# A helical minibinder against a pentapeptide repeat protein

A phenylalanine lies among the loops that form this site on a pentapeptide repeat-containing protein from Gloeomargarita lithophora, with tyrosines, an aspartate and several basic residues for company. A 63-residue minibinder meets these loops with its second and third helices. All structures and outcomes here are computed by a prediction model, and real binding may differ.

Target sequence: MAWWGRLLGLGLAVWLFCLAPAGAEDFNKRSLIGMNFAGQDLTDASFVKAVLRQTNFQGTDLRGVSFFGANLDQANLAGANLTGATLDTALMTHTNLTNAILTSAYAYLTNFSGADITGADFTDVGLRRDAQLLLCERARGVNPVTGVATRESLGCRS

Starting binder: MEKRVGISKEQARKEFRELIEEYGELTNESMRALRKEVFENYGGDDIEDIIPEFLEVLSEALD

The predicted pose of the binder on its target:
């Protein structure tokens, strides 16, 4: 018998395909510094309080995913789909958010200091007014997928 | 729809703990539903004072 089949047969193989386990993949509180998730569908994953410094999420499907309290300093989220994601209390300092879609995300107390938001779509994002005003100082570009200008998505015209 | 306004931080935190327990398992979807319920039922003009309390209680529950 194959050595993979002796230890609960499919269990080890299912573990090797952690991108699609039964139920949500739990990365909570893990240190995943520098990991590469680019292009993956992670909508079943959770990153609550994970350490994700310099992690590559370029072009990932992260719709509805929780990054509550996560450290995303210097992470690459360019072109990621964060629609409906929870970013509350996350550290997103120096994060690459170019052309990311954050439509309807929750970002209360999220730290965007130094983030590159060129072309990001912030439509209906839950933001504190002080954070919105700071983002507006740097808002530029148009999202290539949604067609929405970053300044318009943030309501910067007042 | 009637919102709770004028609530003390201590009373709000107590209510948030009870609400979180009622939800049970905190998945991506249930945390979003929980957050929506808090925004719908609390705050009005003082929502900025209440949301940090909710997020702190939620953080404690997720430890």
């Amino acid at each position: 018998m194959a050595w993979w089949g002796r230890l609960l047969g499919l269990g080890l193989a299912v573990w090797l395909f952690c991108l699609a386990p039964a139920g949500a993949e739990d990365f909570n509180k893990r240190s995943l510094i520098g990991m590469n998730f680019a292009g993956q569908d992670l909508t079943d994953a959770s990153f609550v309080k994970a350490v994700l410094r310099q992690t590559n999420f370029q072009g990932t499907d992260l719709r509805g995913v929780s990054f509550f309290g996560a450290n995303l300093d210097q992470a690459n989220l360019a072109g990621a789909n964060l629609t409906g994601a929870t970013l509350d209390t996350a550290l997103m300092t120096h994060t690459n958010l170019t052309n990311a879609i954050l439509t309807s995300a929750y970002a209360y107390l999220t730290n965007f200091s130094g983030a590159d938001i060129t072309g990001a779509d912030f439509t209906d994002v839950g933001l504190r007014r002080d954070a919105q005003l700071l983002l507006c100082e740097r808002a530029r570009g148009v999202n290539p997928v949604t067609g929405v200008a970053t300044r318009e998505s943030l309501g910067c015209r007042s | 729809m009637e919102k709770r306004v004028g609530i003390s931080k201590e009373q709000a935190r107590k209510e948030f703990r009870e609400l979180i327990e009622e939800y049970g398992e905190l998945t991506n979807e249930s945390m979003r539903a929980l957050r929506k319920e808090v925004f719908e039922n609390y705050g009005g003009d003082d929502i900025e004072d209440i949301i940090p309390e909710f997020l702190e209680v939620l953080s404690e529950a997720l430890d």

Initially, binder helix 2 hydrogen-bonds to the target backbone through Asn28 and Arg32, while its Arg35 pairs with target Asp88. Helix 3 lies across target Phe68, Tyr108 and Leu109. Every replacement is in the binder, and each variant is made from, and compared with, the best design so far, the incumbent.

## Helix 3 and its neighbours

Under p.Glu48Val + p.Leu58Phe, predicted binding is essentially unaffected, and the starting design stays. Val48 gives up the glutamate's contact with target Arg128, while Phe58 rests on target Phe68 as the leucine does.

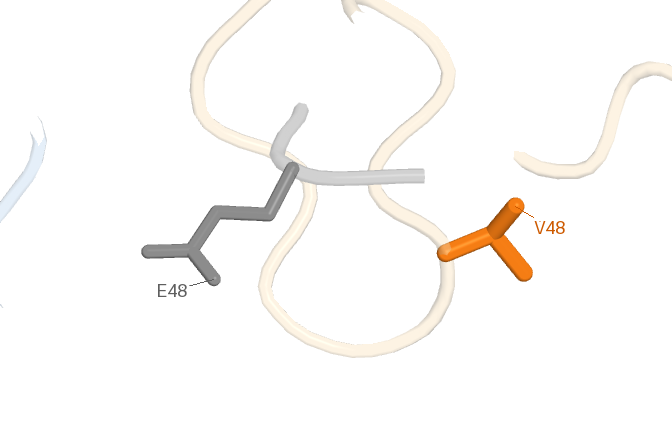
The p.Glu48Val site, with the old binder overlaid on the new pose and no target residue near enough to draw; close-ups show old side chains gray, new ones orange and target residues blue. Each close-up shows one of several predicted models, with close polar atoms joined by dashes; the description keeps to bonds found in a majority of the models.

Following p.Arg32Glu + p.Ile51Ala + p.Leu55Gly + p.Leu58Val, the modelled complex is far less stable, with no reliable pose. In the incumbent, Leu55 touches target Phe68, Asp88, Thr89, Tyr108 and Leu109, and Ile51 leans on target Tyr108. Stripping these side chains plausibly hollows out the interface, though the charge reversal and Val58 may also contribute.

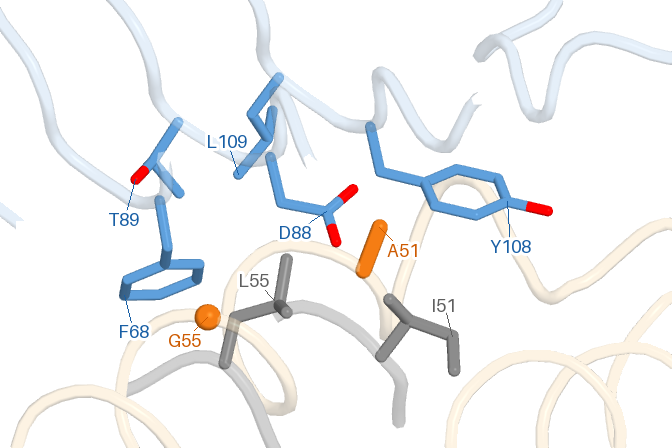
The p.Leu55Gly and p.Ile51Ala sites, with target Phe68, Asp88, Thr89, Tyr108 and Leu109.

Relative to the incumbent, p.Pro52Asp gives a better predicted binder and is carried forward. The proline lies against target Tyr108 and Leu109; the aspartate keeps the leucine contact and forms a salt bridge with target Arg128. That charge pairing probably explains the gain, although the backbone hydrogen bonds of binder Asn28 also shift.

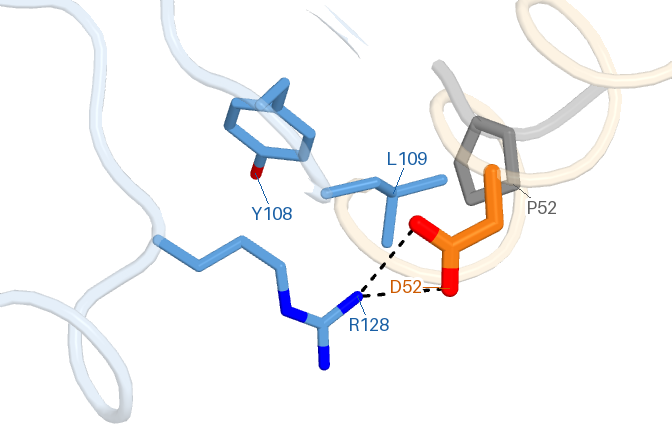
The p.Pro52Asp site, with target Tyr108, Leu109 and Arg128.

After p.Arg32Asn + p.Glu48Asp + p.Leu62Gly + p.Asp63Pro, the binder is expected to show a large loss in affinity, and it cannot be placed with confidence. In the incumbent, Glu48 and Asp63 form salt bridges with target Arg128 and Lys49 respectively, Leu62 covers target Val48 and Phe68, and Arg32 only grazes the target. Both ends of helix 3 change together, so no single replacement can be blamed.

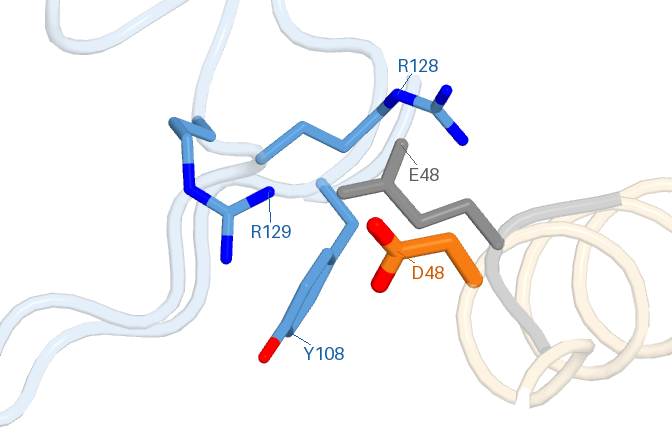
The p.Glu48Asp site, with target Tyr108, Arg128 and Arg129.

Under p.Lys36Arg + p.Ile51Tyr, predicted binding is better, and both replacements are kept. Tyr51 preserves the isoleucine's packing against target Tyr108 and adds a hydrogen bond to target Asp88, a natural partner for its hydroxyl. Neither residue at binder position 36 makes steady contact, so the tyrosine is the likelier contributor, though it is not tested alone.

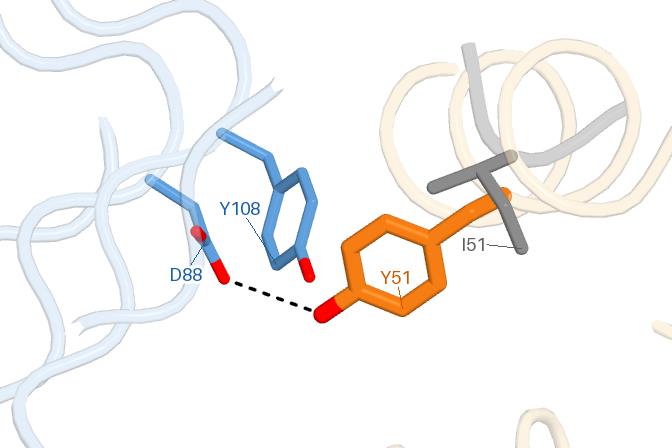
The p.Ile51Tyr site, with target Asp88 and Tyr108.

Following p.Leu58Tyr + p.Ser59Glu, the modelled complex is about equally stable, and the incumbent stands. Both positions still touch target Phe68, but Glu59 lacks the serine's hydrogen bonds to target Lys49. Those bonds appear dispensable, at least alongside Tyr58.

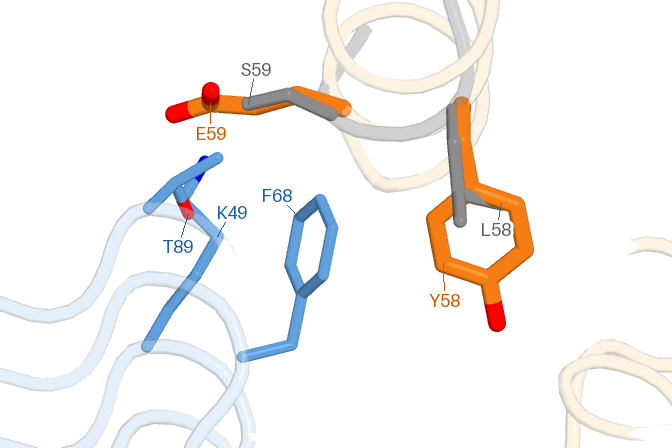
The p.Ser59Glu and p.Leu58Tyr sites, with target Lys49, Phe68 and Thr89.

## The aromatic surface and its margins

Relative to the incumbent, p.Met1Arg + p.Arg35Val + p.Phe39Leu + p.Ile47Asn yields a better predicted binder, and the whole set is retained. Val35 stays against target Tyr106 but surrenders the arginine's salt bridge to target Asp88 and hydrogen bond to target Thr86. Leu39 reaches both target Tyr106 and Tyr108, where the phenylalanine touches only the latter. Binder positions 1 and 47 make no steady contact. Compact nonpolar side chains may suit these rings, but the credit cannot be divided.

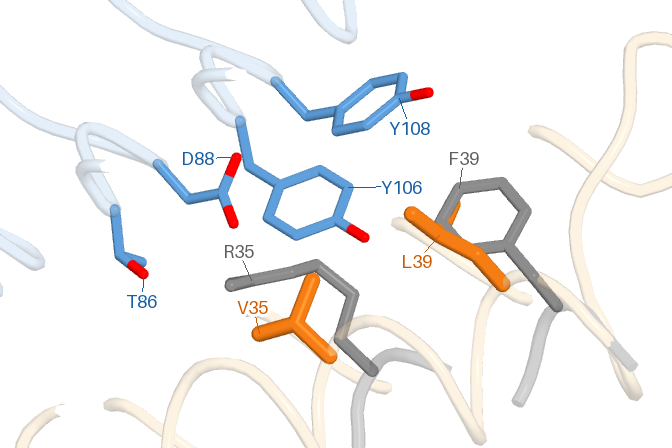
The p.Arg35Val and p.Phe39Leu sites, with target Thr86, Asp88, Tyr106 and Tyr108.

After p.Leu39Gly + p.Glu48Gln, the binder is expected to lose affinity, and the variant is set aside. Gly39 has no side chain to offer the target tyrosines, and binder Arg32 also leaves target Ser104 and Tyr106. Gln48 still touches target Arg128, without the charge. Lost packing is a plausible cause, perhaps compounded by glycine loosening the helix.

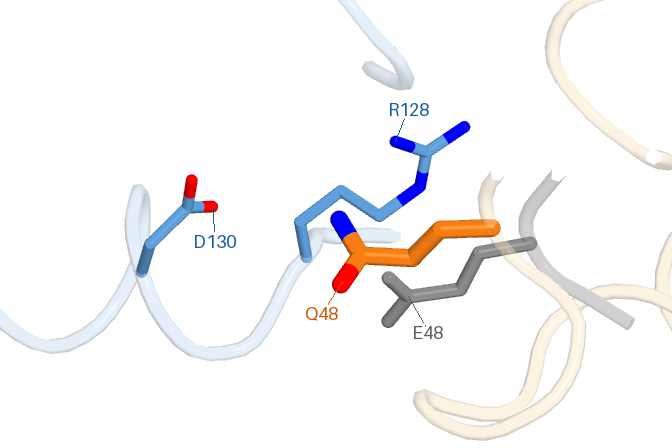
The p.Glu48Gln site, with target Arg128 and Asp130.

Under p.Leu58Tyr + p.Leu62Phe, predicted binding is far worse, and no dependable pose emerges. Both leucines contact target Phe68 in the incumbent, and Leu62 also meets target Val48. Since Tyr58 is tolerated in an earlier variant, I suspect Phe62, or crowding between the new rings.

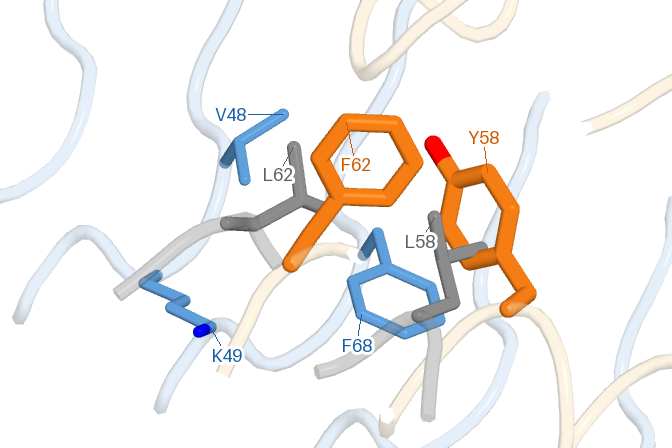
The p.Leu62Phe and p.Leu58Tyr sites, with target Val48, Lys49 and Phe68.

Following p.Leu39Phe + p.Asp52Pro, the modelled complex is about as stable as before, so neither reversion is adopted. Phe39 keeps both target tyrosines and adds target Gly126, while Pro52 exchanges the salt bridge with target Arg128 for packing on target Tyr108. The bridge is apparently not essential here, perhaps because the added packing compensates.

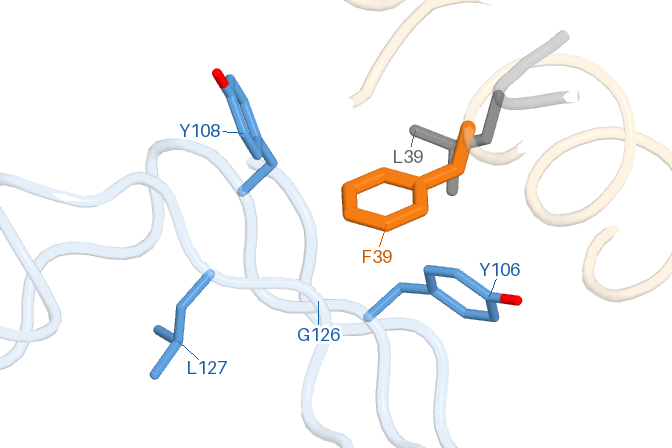
The p.Leu39Phe site, with target Tyr106, Tyr108, Gly126 and Leu127.

Relative to the incumbent, p.Glu25Pro + p.Gly44Asp makes a better predicted binder, which takes over. Both positions lie in binder loops and have no steady target contact before or after, so the contacts do not explain the gain. An effect on the binder's own conformation is possible.

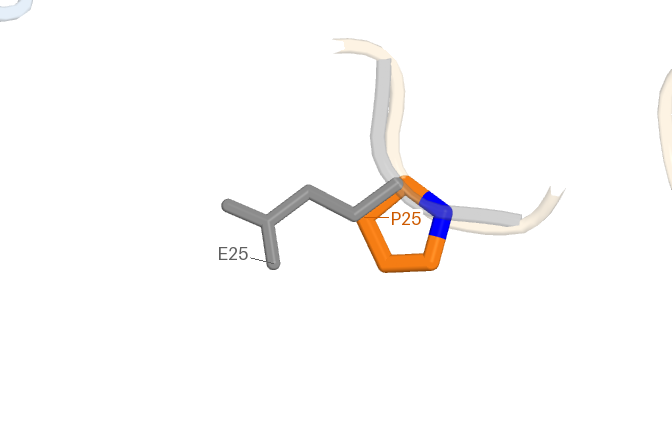
The p.Glu25Pro site, with no target residue near enough to draw.

After p.Leu39Arg + p.Leu58Ile, the expected affinity falls steeply, and the incumbent remains. Arg39 still lies against target Tyr106 and Tyr108, and Ile58 against target Phe68, although binder Leu55 gains contact with that ring as Ser59 loses it. Such modest changes hardly explain the drop. A charge beside the tyrosines or a β-branched residue in helix 3 could be responsible.

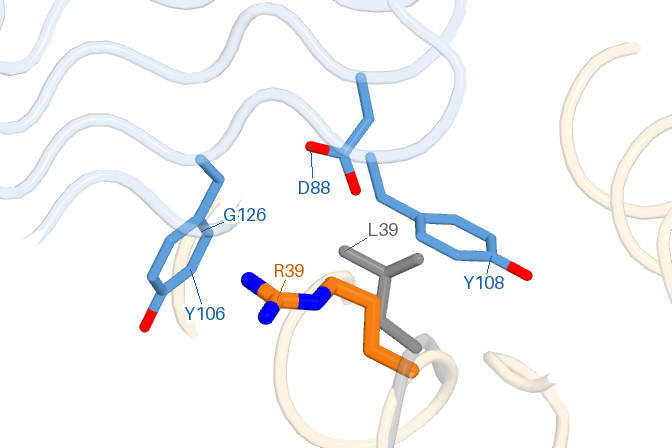
The p.Leu39Arg site, with the old binder overlaid on the new pose, and target Asp88, Tyr106, Tyr108 and Gly126.

## Helix 2 and the adjoining contacts

Under p.Arg32Leu + p.Asp52Gln, predicted binding is much worse. The incumbent's Arg32 hydrogen-bonds to the backbone of target Gly84 and Ser104 while lying against target Tyr106; leucine keeps only the tyrosine contact. Gln52 touches target Leu109 and forms no salt bridge with target Arg128.

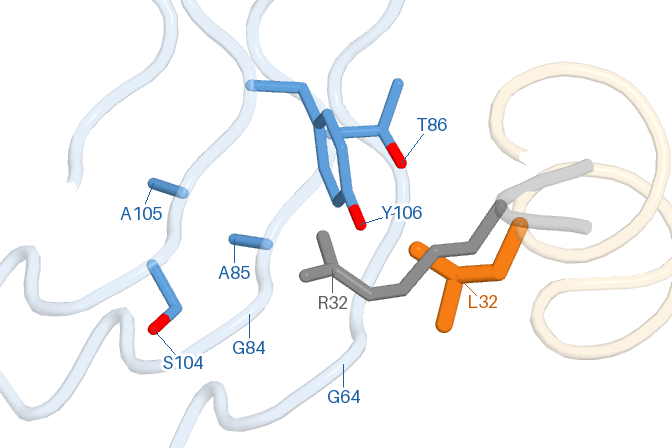
The p.Arg32Leu site, with target Gly84, Ser104 and Tyr106 among the surrounding residues.

Following p.Arg32Gln + p.Asp52Asn, the modelled complex is again far less stable. Gln32 retains the bond to target Gly84 but loses target Ser104 and Tyr106, and Asn52 meets target Leu109 instead of Arg128. Because the salt bridge is lost without penalty in the Pro52 variant, these results point toward binder Arg32, whose long side chain offers both packing and hydrogen bond donors. It is never changed alone, however.

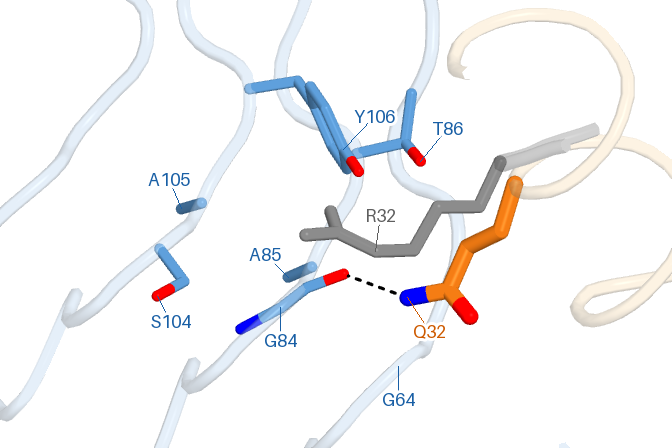
The p.Arg32Gln site, with target Gly84, Ser104 and Tyr106 among the surrounding residues.

Relative to the incumbent, p.Asn28Val makes a far poorer predicted binder, with no trustworthy pose. The asparagine hydrogen-bonds to the backbone of target Ala45 and Ser66 and nestles against target Gly64 and Val65. Valine's side chain cannot form such bonds, so this lone replacement argues strongly for a polar anchor here.

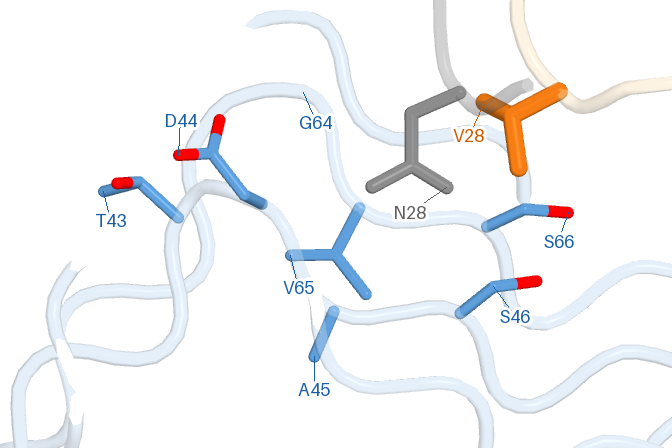
The p.Asn28Val site, with target Ala45, Gly64, Val65 and Ser66 among the surrounding residues.

After p.Met31Leu, expected affinity is roughly level with the incumbent's, and the methionine stays. It packs against target Phe68 and Thr86, whereas leucine only brushes target Val48, Ser66 and Phe68. Close packing here seems to add little.

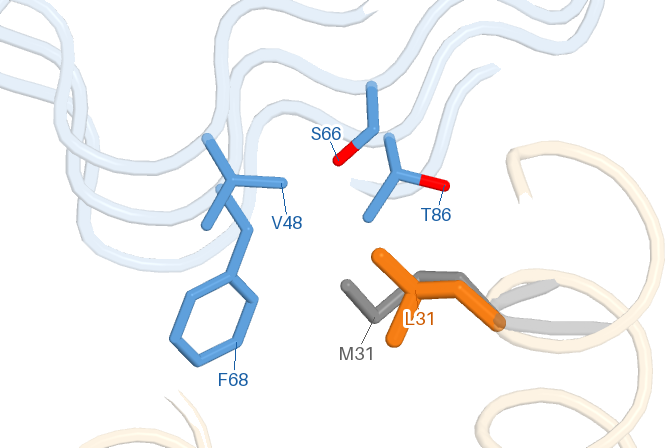
The p.Met31Leu site, with target Val48, Ser66, Phe68 and Thr86.

Under p.Arg36Lys + p.Leu39Asp + p.Leu55Met + p.Glu60Ser, predicted binding is worse. Asp39 keeps target Tyr106 but loses Tyr108. Met55 preserves the leucine's contacts and adds target Phe68, Lys36 settles more firmly on target Tyr106, and binder position 60 still makes no steady contact. A carboxylate beside the rings is the likeliest liability, though binder Glu48 also leaves target Arg128.

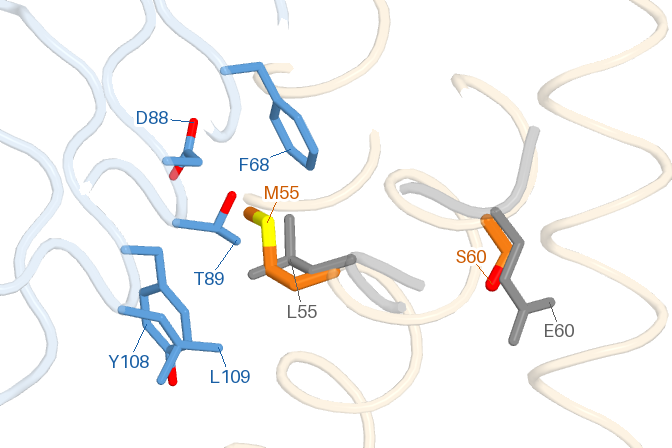
The p.Leu55Met and p.Glu60Ser sites, with target Phe68, Asp88, Thr89, Tyr108 and Leu109.

## What the target wants

The best design is the incumbent established by p.Glu25Pro + p.Gly44Asp. It also carries p.Met1Arg + p.Arg35Val + p.Lys36Arg + p.Phe39Leu + p.Ile47Asn + p.Ile51Tyr + p.Pro52Asp. It is predicted to bind far better than the start, with a confidently modelled interface.

Best binder: REKRVGISKEQARKEFRELIEEYGPLTNESMRALVREVLENYGDDDNEDIYDEFLEVLSEALD

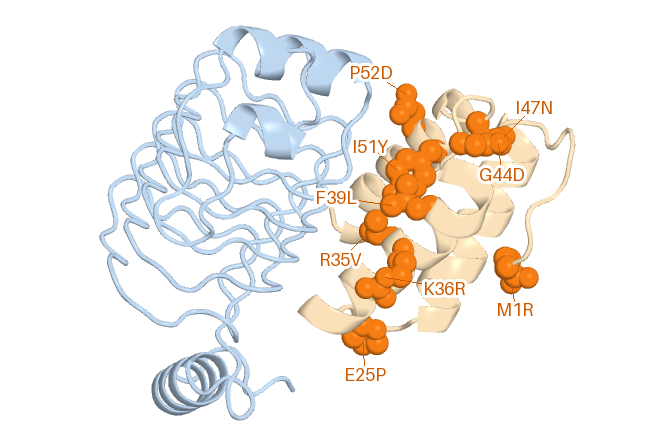
The whole final complex, with the target pale blue, the binder pale orange and side chains that differ from the start as orange spheres.

The predictions favor a binder that hydrogen-bonds to the target's loop backbone and covers its aromatic side chains. On helix 2, the clearest preference is for Asn28, against target Ala45 and Ser66. Arg32, against target Gly84 and Ser104, is supported by combined replacements. Target Tyr106 and Tyr108 are well served by valine at binder position 35 and leucine or phenylalanine at 39.

On helix 3, the predictions favor Tyr51 against target Tyr108, a substantial nonpolar residue such as Leu55 in the middle, and Leu62 over target Val48 and Phe68. Asp52 opposite target Arg128 helps when introduced, without proving indispensable. Binder positions 31, 48 and 59 show some latitude, and 58 can accept an aromatic ring.

The changes to avoid are valine at binder position 28 and, on the weaker evidence of combined replacements, loss of Arg32, glycine or a charge at 39, glycine at 55 or 62, β-branching at 58, and aromatic rings at 58 and 62 together.